# Substitutions in a nanobody against the putative N-acetyltransferase YjaB

A surface that mixes hydrophobic and charged groups poses a double problem: a binder must cover the oily parts closely while compensating any polar group that it strips of water. The bacterial putative N-acetyltransferase YjaB posed this problem for a series of nanobody (VHH) variants.

Target sequence: MIRKFETRDTESIVDVWLSASKLAHPFLSDSFLKKETDNVRNLYLPNAETWVADVDGSVVGFIALLGNEVGGLFVDPHFHGRKLGKALVDQAVSLHGLIELEVFKHNKIGRKFYARYGFEKISEGYNDMSEQFVLRLRYSA

Starting nanobody: QLQLVESGGGLVQAGGSMRLSCAASRNSIFPYMGWHRQAPGKQRELVAKIESGIIDYADSVKGRFTISRDNTKNTVYLQMNSLKVEDTAVYYCAADAFGFGETYWGQGTQVTVSS

The two are predicted to dock like this:
Amino acid sequence: MIRKFETRDTESIVDVWLSASKLAHPFLSDSFLKKETDNVRNLYLPNAETWVADVDGSVVGFIALLGNEVGGLFVDPHFHGRKLGKALVDQAVSLHGLIELEVFKHNKIGRKFYARYGFEKISEGYNDMSEQFVLRLRYSA
Amino acid sequence: QLQLVESGGGLVQAGGSMRLSCAASRNSIFPYMGWHRQAPGKQRELVAKIESGIIDYADSVKGRFTISRDNTKNTVYLQMNSLKVEDTAVYYCAADAFGFGETYWGQGTQVTVSS
Repeated sequence: MIRKFETRDTESIVDVWLSASKLAHPFLSDSFLKKETDNVRNLYLPNAETWVADVDGSVVGFIALLGNEVGGLFVDPHFHGRKLGKALVDQAVSLHGLIELEVFKHNKIGRKFYARYGFEKISEGYNDMSEQFVLRLRYSA
Repeated sequence: QLQLVESGGGLVQAGGSMRLSCAASRNSIFPYMGWHRQAPGKQRELVAKIESGIIDYADSVKGRFTISRDNTKNTVYLQMNSLKVEDTAVYYCAADAFGFGETYWGQGTQVTVSS
């Protein structure tokens, strides 16, 4: 079930974020992870529109939005393959009609998901100082 | 892509003041916004940052520089007082946007402090 975030979901969302981040980046330091969980609790959740994937009373995924911008999409790795990412994006599309996001060019898994969903690349940028390519993607219902 | 645009640089006499601004190209949540600088022949160094609401300064600028944000939190400022010739550098704005991405950098603005 996709439902709106409630304050009681906060620690479940931190757990989902930690699980997904540890799987993708196992070398991240504990101090970095602690700082970022504080940001999730204290900056992102209070200031973003967040929808959760609730499976049998457990929050196992979320999508965080600022207007039509997707700031984050995370699903507990143990629940991958159940189309929860699609369900979360479907909720955002239902509410906003048009959504946009940025993804690093080298993030192959994320790019594959968004392409399969139907997002289109609308621009590519390179930041000389960070030496990274970033793609801007858009989906219109 | 998010763009950071610095402004306010230029030429100033030693002992003077200058205010730099950095505006983000779209609205977001910024857990990190900061100023770095690179003097000729030196490595880039942190000058001032606001990270998760905590302000920190390089020792060389404490008491002289002040970092702040506007009410929308999309613009960060650096007020530089009591400027010294040693403060001459290209000043870069940096930010993390919406906590899940990497750091974005501006193109830089030249600050030149003349004796």

All structures and outcomes here were computed, and remain predictions untested by measurement. Residues are numbered sequentially along each chain, without an antibody scheme. Each round altered one or two residues in the binding loops (CDRs) and was compared with the current lead, the best design up to that point.

## Round 1: F98H/E102S

Two CDR3 substitutions replaced Phe98 with the more polar histidine and Glu102 with a small, neutral serine. The starting design had no reliable binding pose, so their original partners were unknown. In silico, F98H/E102S lowered affinity for the target. The variant's pose was also uncertain, and neither substitution could be blamed individually.

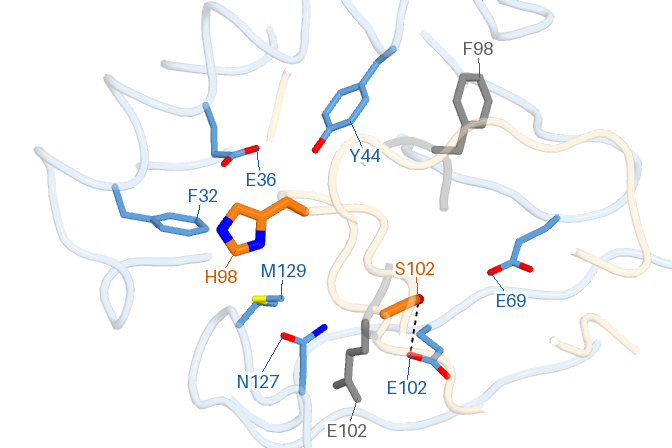
F98H/E102S near target Phe32, Tyr44 and Glu102, with the old binder laid onto the new pose, old side chains gray, new ones orange and target residues blue. Here and below, any dashes link polar atoms that lie close in one sampled model; the text follows the consensus of the predictions, so the two can differ.

## Round 2: P31M

In CDR1, rigid Pro31, whose contacts were undefined, became a flexible methionine. Were P31M adopted, the model indicated, the target would be held more weakly. No dependable pose emerged to explain this, although proline restricts the backbone and may have helped shape the loop.

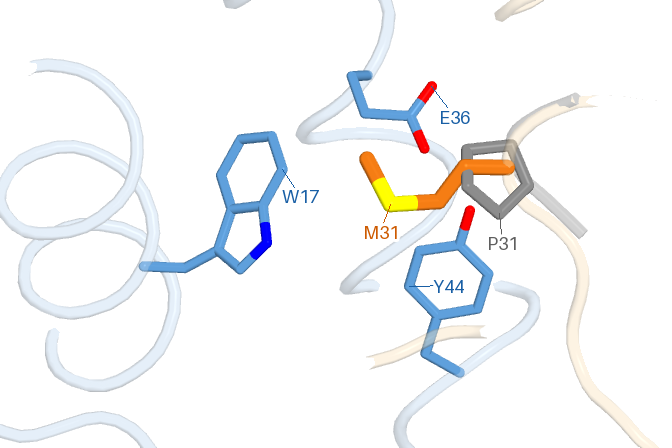
P31M near target Trp17, Glu36 and Tyr44, with the old binder laid onto the new pose.

## Round 3: R26Q

Arg26 in CDR1, also without assignable partners, gave way to neutral glutamine. When R26Q was introduced, the prediction was looser binding. The positive charge may have been useful, but this variant could not be placed well enough to tell.

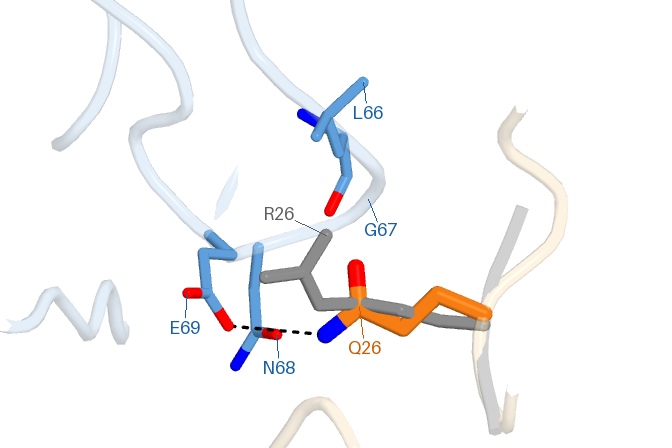
R26Q near target Leu66, Asn68 and Glu69, with the old binder superposed on the new pose.

## Round 4: F98L

This substitution exchanged the aromatic ring of binder Phe98, still unplaced, for a smaller, branched hydrocarbon. Set against the current lead, F98L was computed to be worse. Its contacts were unresolved, but the result hinted that hydrophobicity alone was insufficient here. The starting design remained the current lead.

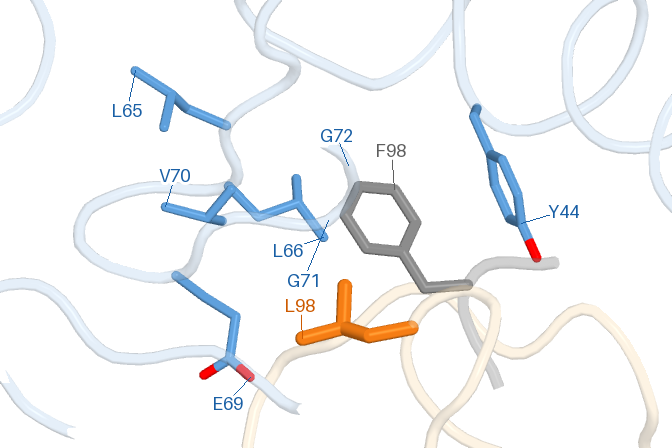
F98L with target Tyr44, Leu65, Leu66 and Gly71.

## Round 5: F98W

The same CDR3 phenylalanine was next replaced by tryptophan, which has two fused rings. F98W improved predicted binding, and the variant became the current lead.

The nanobody now had a credible pose, with Trp98 resting against target Tyr44, Ala48, Ala64, Leu65, Leu66 and Gly71. Alanine and glycine leave room among bulkier neighbors, and the broad indole probably filled this hydrophobic space better than phenylalanine or leucine. That reading also fitted the smaller histidine, though it was never tested alone.

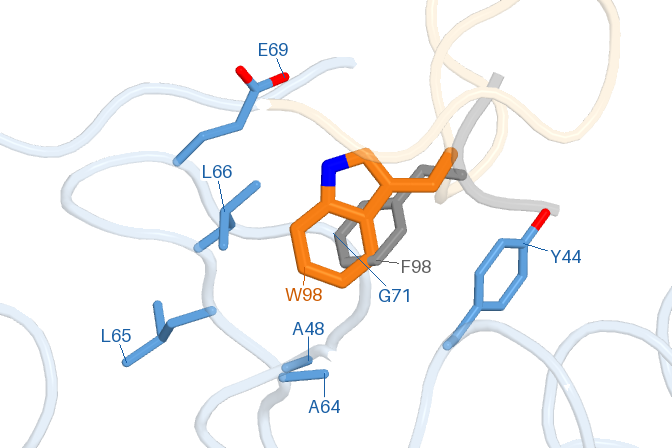
F98W with target Tyr44, Ala48, Ala64, Leu65, Leu66 and Gly71.

## Round 6: F100R

Phe100 in CDR3 lay against target Trp17, His25, Leu28, Phe32, Glu36 and Phe104. It was arginine that was evaluated in its place, and the result was a looser predicted binder than the current lead. The pose became uncertain. Even with Glu36 nearby, a flexible, charged side chain probably suited this largely aromatic pocket poorly.

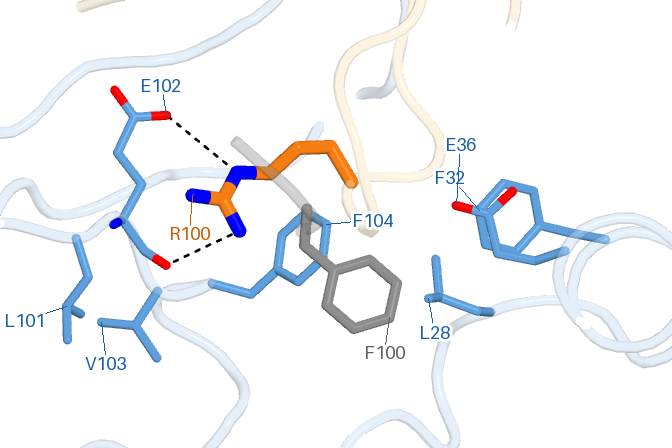
F100R with target Leu28, Phe32, Glu36 and Phe104.

## Round 7: F100S

Binder Phe100, seated in that same pocket, was then changed to serine. In silico, F100S lowered affinity sharply. Again no trustworthy pose remained. Serine offers almost no nonpolar surface, whereas arginine retains some bulk, so both outcomes suggested that the pocket needed filling with a large hydrophobic group. Phe100 was kept.

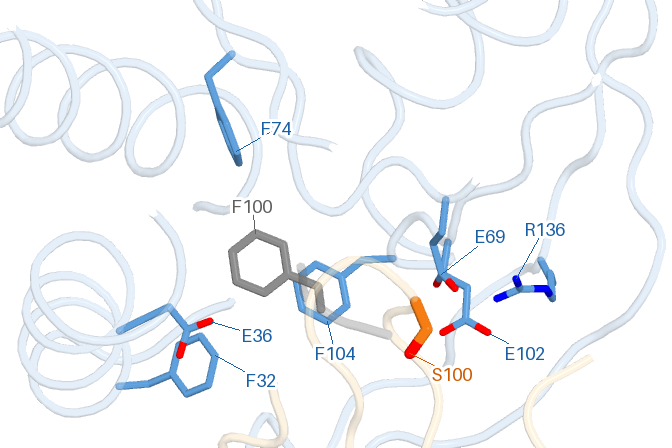
F100S near target Phe32, Glu36, Phe74 and Phe104, with the variant laid onto the earlier design's pose.

## Round 8: I29W

Ile29 in CDR1, which touched target Leu43, Tyr44 and Asn47, was enlarged to tryptophan. With I29W in place, the target was expected to be held far more weakly. The variant could not be positioned reliably, and was set aside. The indole was plausibly too bulky for this contact along a target helix, despite having suited binder position 98.

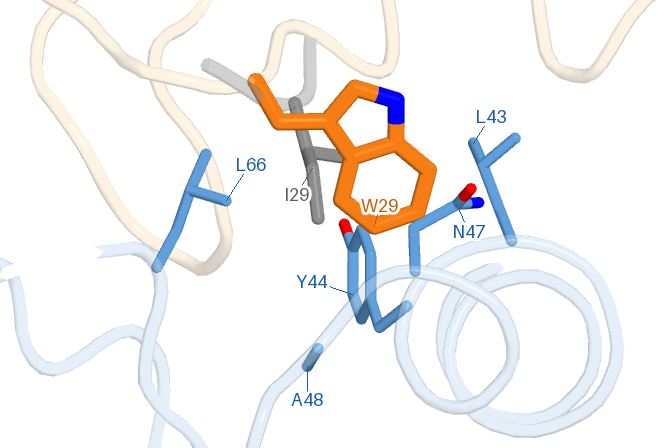
I29W with target Leu43, Tyr44 and Asn47.

## Round 9: Y104N

Binder Tyr104 in CDR3 formed a hydrogen bond with target Glu102. When asparagine was introduced there, predicted binding held about steady. Asn104 made no lasting target contact, but the backbone of binder Gly101 gained a hydrogen bond to the same glutamate, perhaps offsetting the loss. The current lead retained tyrosine.

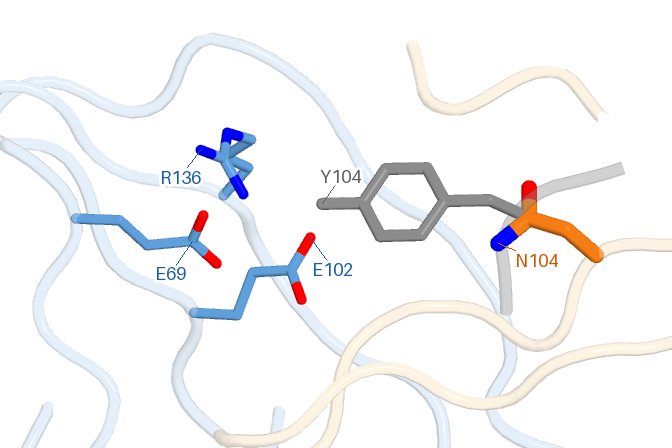
Y104N with target Glu69, Glu102 and Arg136.

## Round 10: I29L/D96E

Ile29 in CDR1, against target Leu43, Tyr44 and Asn47, became its isomer leucine. Asp96 in CDR3, which only grazed target Asn127 and Met129, became the longer glutamate. Compared with the current lead, I29L/D96E was computed to be better, and both substitutions were carried forward.

Leu29 kept the same neighbors. Glu96 hydrogen-bonded to target Asn127 and the backbone of Asp128 and Met129, and lay against Met129, though it also approached the negative charge of Asp128. Elsewhere, binder Ser28 and Trp98 gained hydrogen bonds to target Glu69, with Trp98 also packing against it. Glutamate's extra reach offered a plausible explanation, but neither substitution was tested alone, so the credit belonged to the pair.

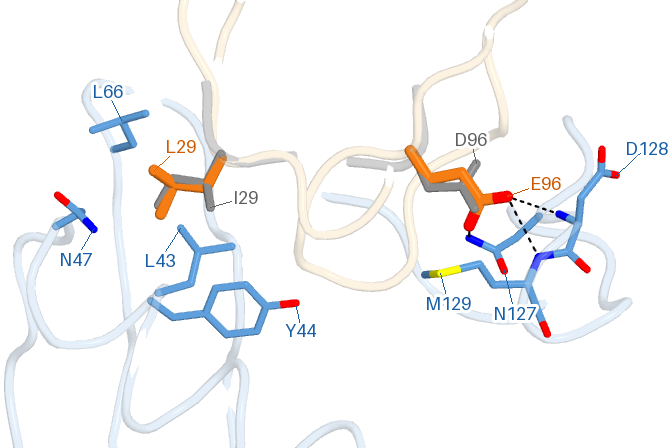
I29L/D96E with target Leu43, Tyr44, Asn47, Asn127, Asp128 and Met129.

## Round 11: E51D

Glu51 in CDR2 leaned on target Met129. The substitution considered was E51D, which shortened the side chain by one methylene, and it improved modelled binding. Asp51 formed a salt bridge with target Lys35, so the shorter arm apparently positioned the same charge beside a more suitable partner. This variant became the current lead.

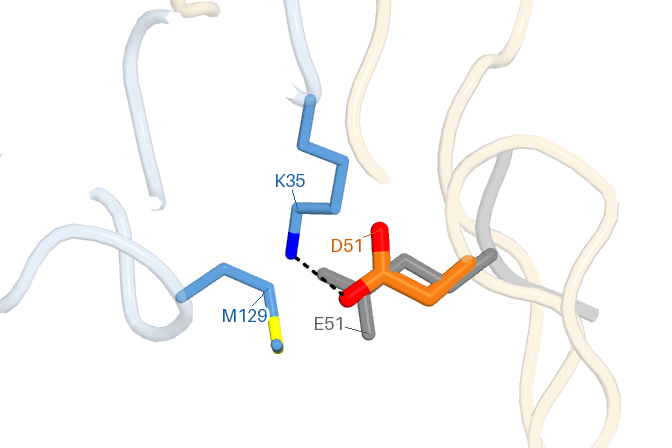
E51D with target Lys35 and Met129.

## Round 12: D51L

Binder Asp51 was now paired with target Lys35. It was leucine, similarly branched but uncharged, that was evaluated next, giving a far looser predicted binder than the current lead. Leu51 touched target Met129, the salt bridge was gone, and binder Ser52 lost its packing against Lys35. Both glutamate and leucine had contacted Met129 and ranked below aspartate, suggesting that engaging the lysine mattered more. Asp51 stayed.

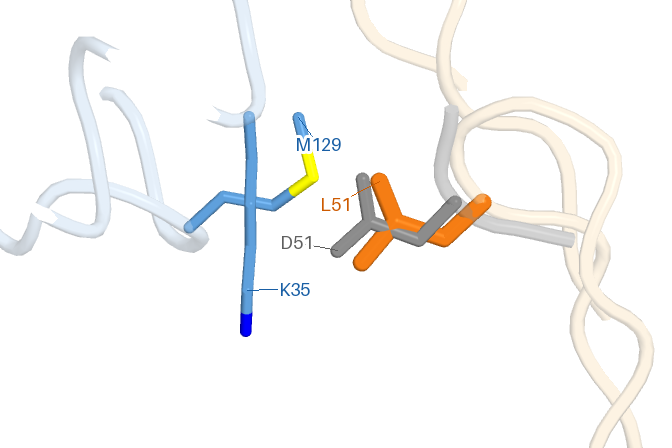
D51L with target Lys35 and Met129.

## Round 13: S28F

Ser28 in CDR1, hydrogen-bonded to target Glu69, was replaced by phenylalanine. In silico, S28F reduced affinity. The ring lay against Glu69 without replacing the hydrogen bond, and binder Arg26 lost its salt bridge to that residue. Covering a carboxylate while removing its polar partners was the likely cost, and serine was retained.

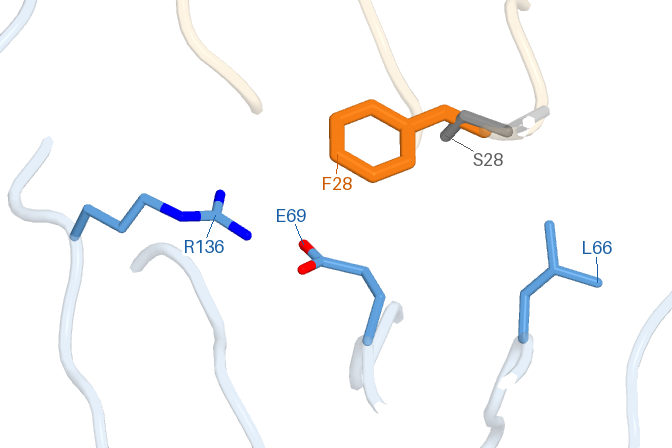
S28F with target Leu66, Glu69 and Arg136.

## Round 14: E102Q

Binder Glu102 in CDR3 touched target Gly125 and made a backbone hydrogen bond with the target's own Glu102, leaving two negative charges close together. Were neutral glutamine adopted, the model indicated, the target would be held about equally tightly.

Gln102 kept the backbone bond, added another hydrogen bond to target Glu102, and packed against that residue, Gly125 and Tyr126. Binder Tyr104 also gained a bond to target Glu102. However, binder Glu96 and Thr103 lost hydrogen bonds to the target backbone at Asp128 and Tyr126, respectively. Gains and losses seemingly cancelled, and E102Q was not carried forward.

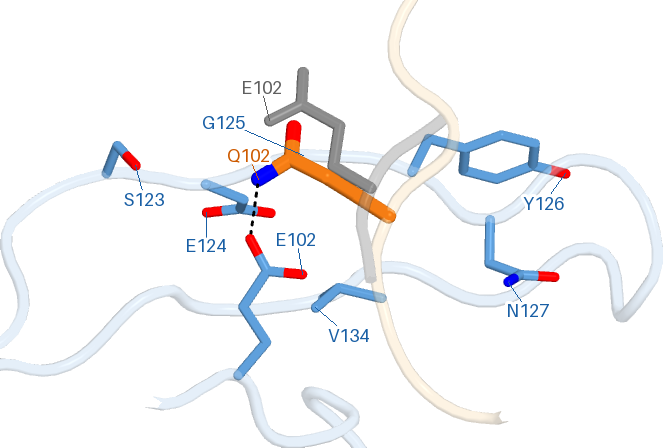
E102Q with target Glu102, Gly125 and Tyr126.

## Round 15: E102R

Binder Glu102, still beside target Glu102 and Gly125, had its charge reversed with arginine. When E102R was introduced, the prediction was much looser binding.

Arg102 kept the backbone bond and formed a salt bridge with target Glu69, but pressed against positively charged target Arg136. The pose shifted, bringing binder Pro31 onto target Met129 and binder Tyr32 onto Asp128. Binder Arg26 moved clear of Arg136 but lost its salt bridge with Glu69, and binder Ser52 lost its hydrogen bond to target Asn39. Since glutamine was tolerated, the penalty probably came from arginine's length and positive charge disturbing the wider interface.

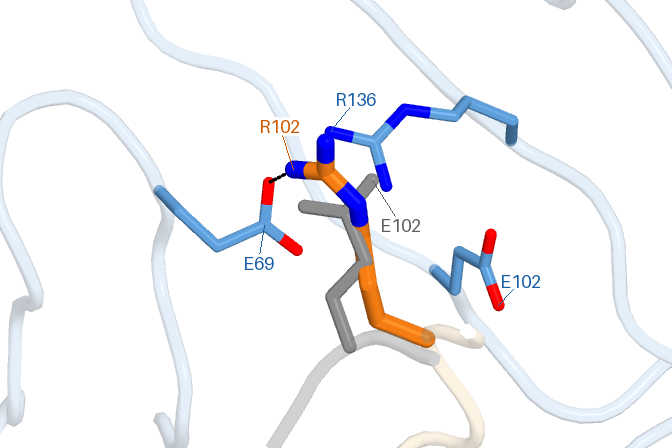
E102R near target Glu69, Glu102 and Arg136, with the old binder laid onto the new pose.

## The resulting design: I29L/E51D/D96E/F98W

The design from round 11 was the best overall. It was predicted to bind far better than the start, with moderate confidence in the modelled interface.

Final sequence: QLQLVESGGGLVQAGGSMRLSCAASRNSLFPYMGWHRQAPGKQRELVAKIDSGIIDYADSVKGRFTISRDNTKNTVYLQMNSLKVEDTAVYYCAAEAWGFGETYWGQGTQVTVSS

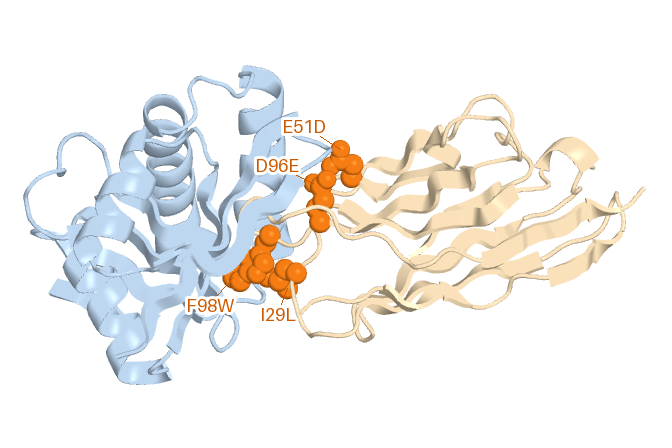
The whole final complex, with the target pale blue, the binder pale orange and the side chains that differ from the start as orange spheres.

## What YjaB wants from a binder

The predictions favored two aromatic anchors in CDR3: tryptophan at 98 for the hydrophobic patch around target Tyr44 and Leu66, and phenylalanine at 100 among target Trp17, Phe32 and Phe104. Leucine at 29 and glutamate at 96 were favored as a pair, the first lying along a target helix and the second reaching the Asn127 to Met129 segment.

Around these, the model preferred well-placed polar groups: a short acid at 51 for target Lys35, and a small hydrogen-bond donor at 28 alongside Arg26 for target Glu69. It also favored keeping binder Pro31, which in the final pose touched target Leu43 and Tyr44. Binder positions 102 and 104 tolerated glutamine and asparagine, respectively.

The predictions argued against a smaller side chain at 98, polar or charged ones at 100, bulky rings at 28 or 29, a hydrophobic residue at 51, and arginine at 102, where a new salt bridge came with the loss of contacts elsewhere.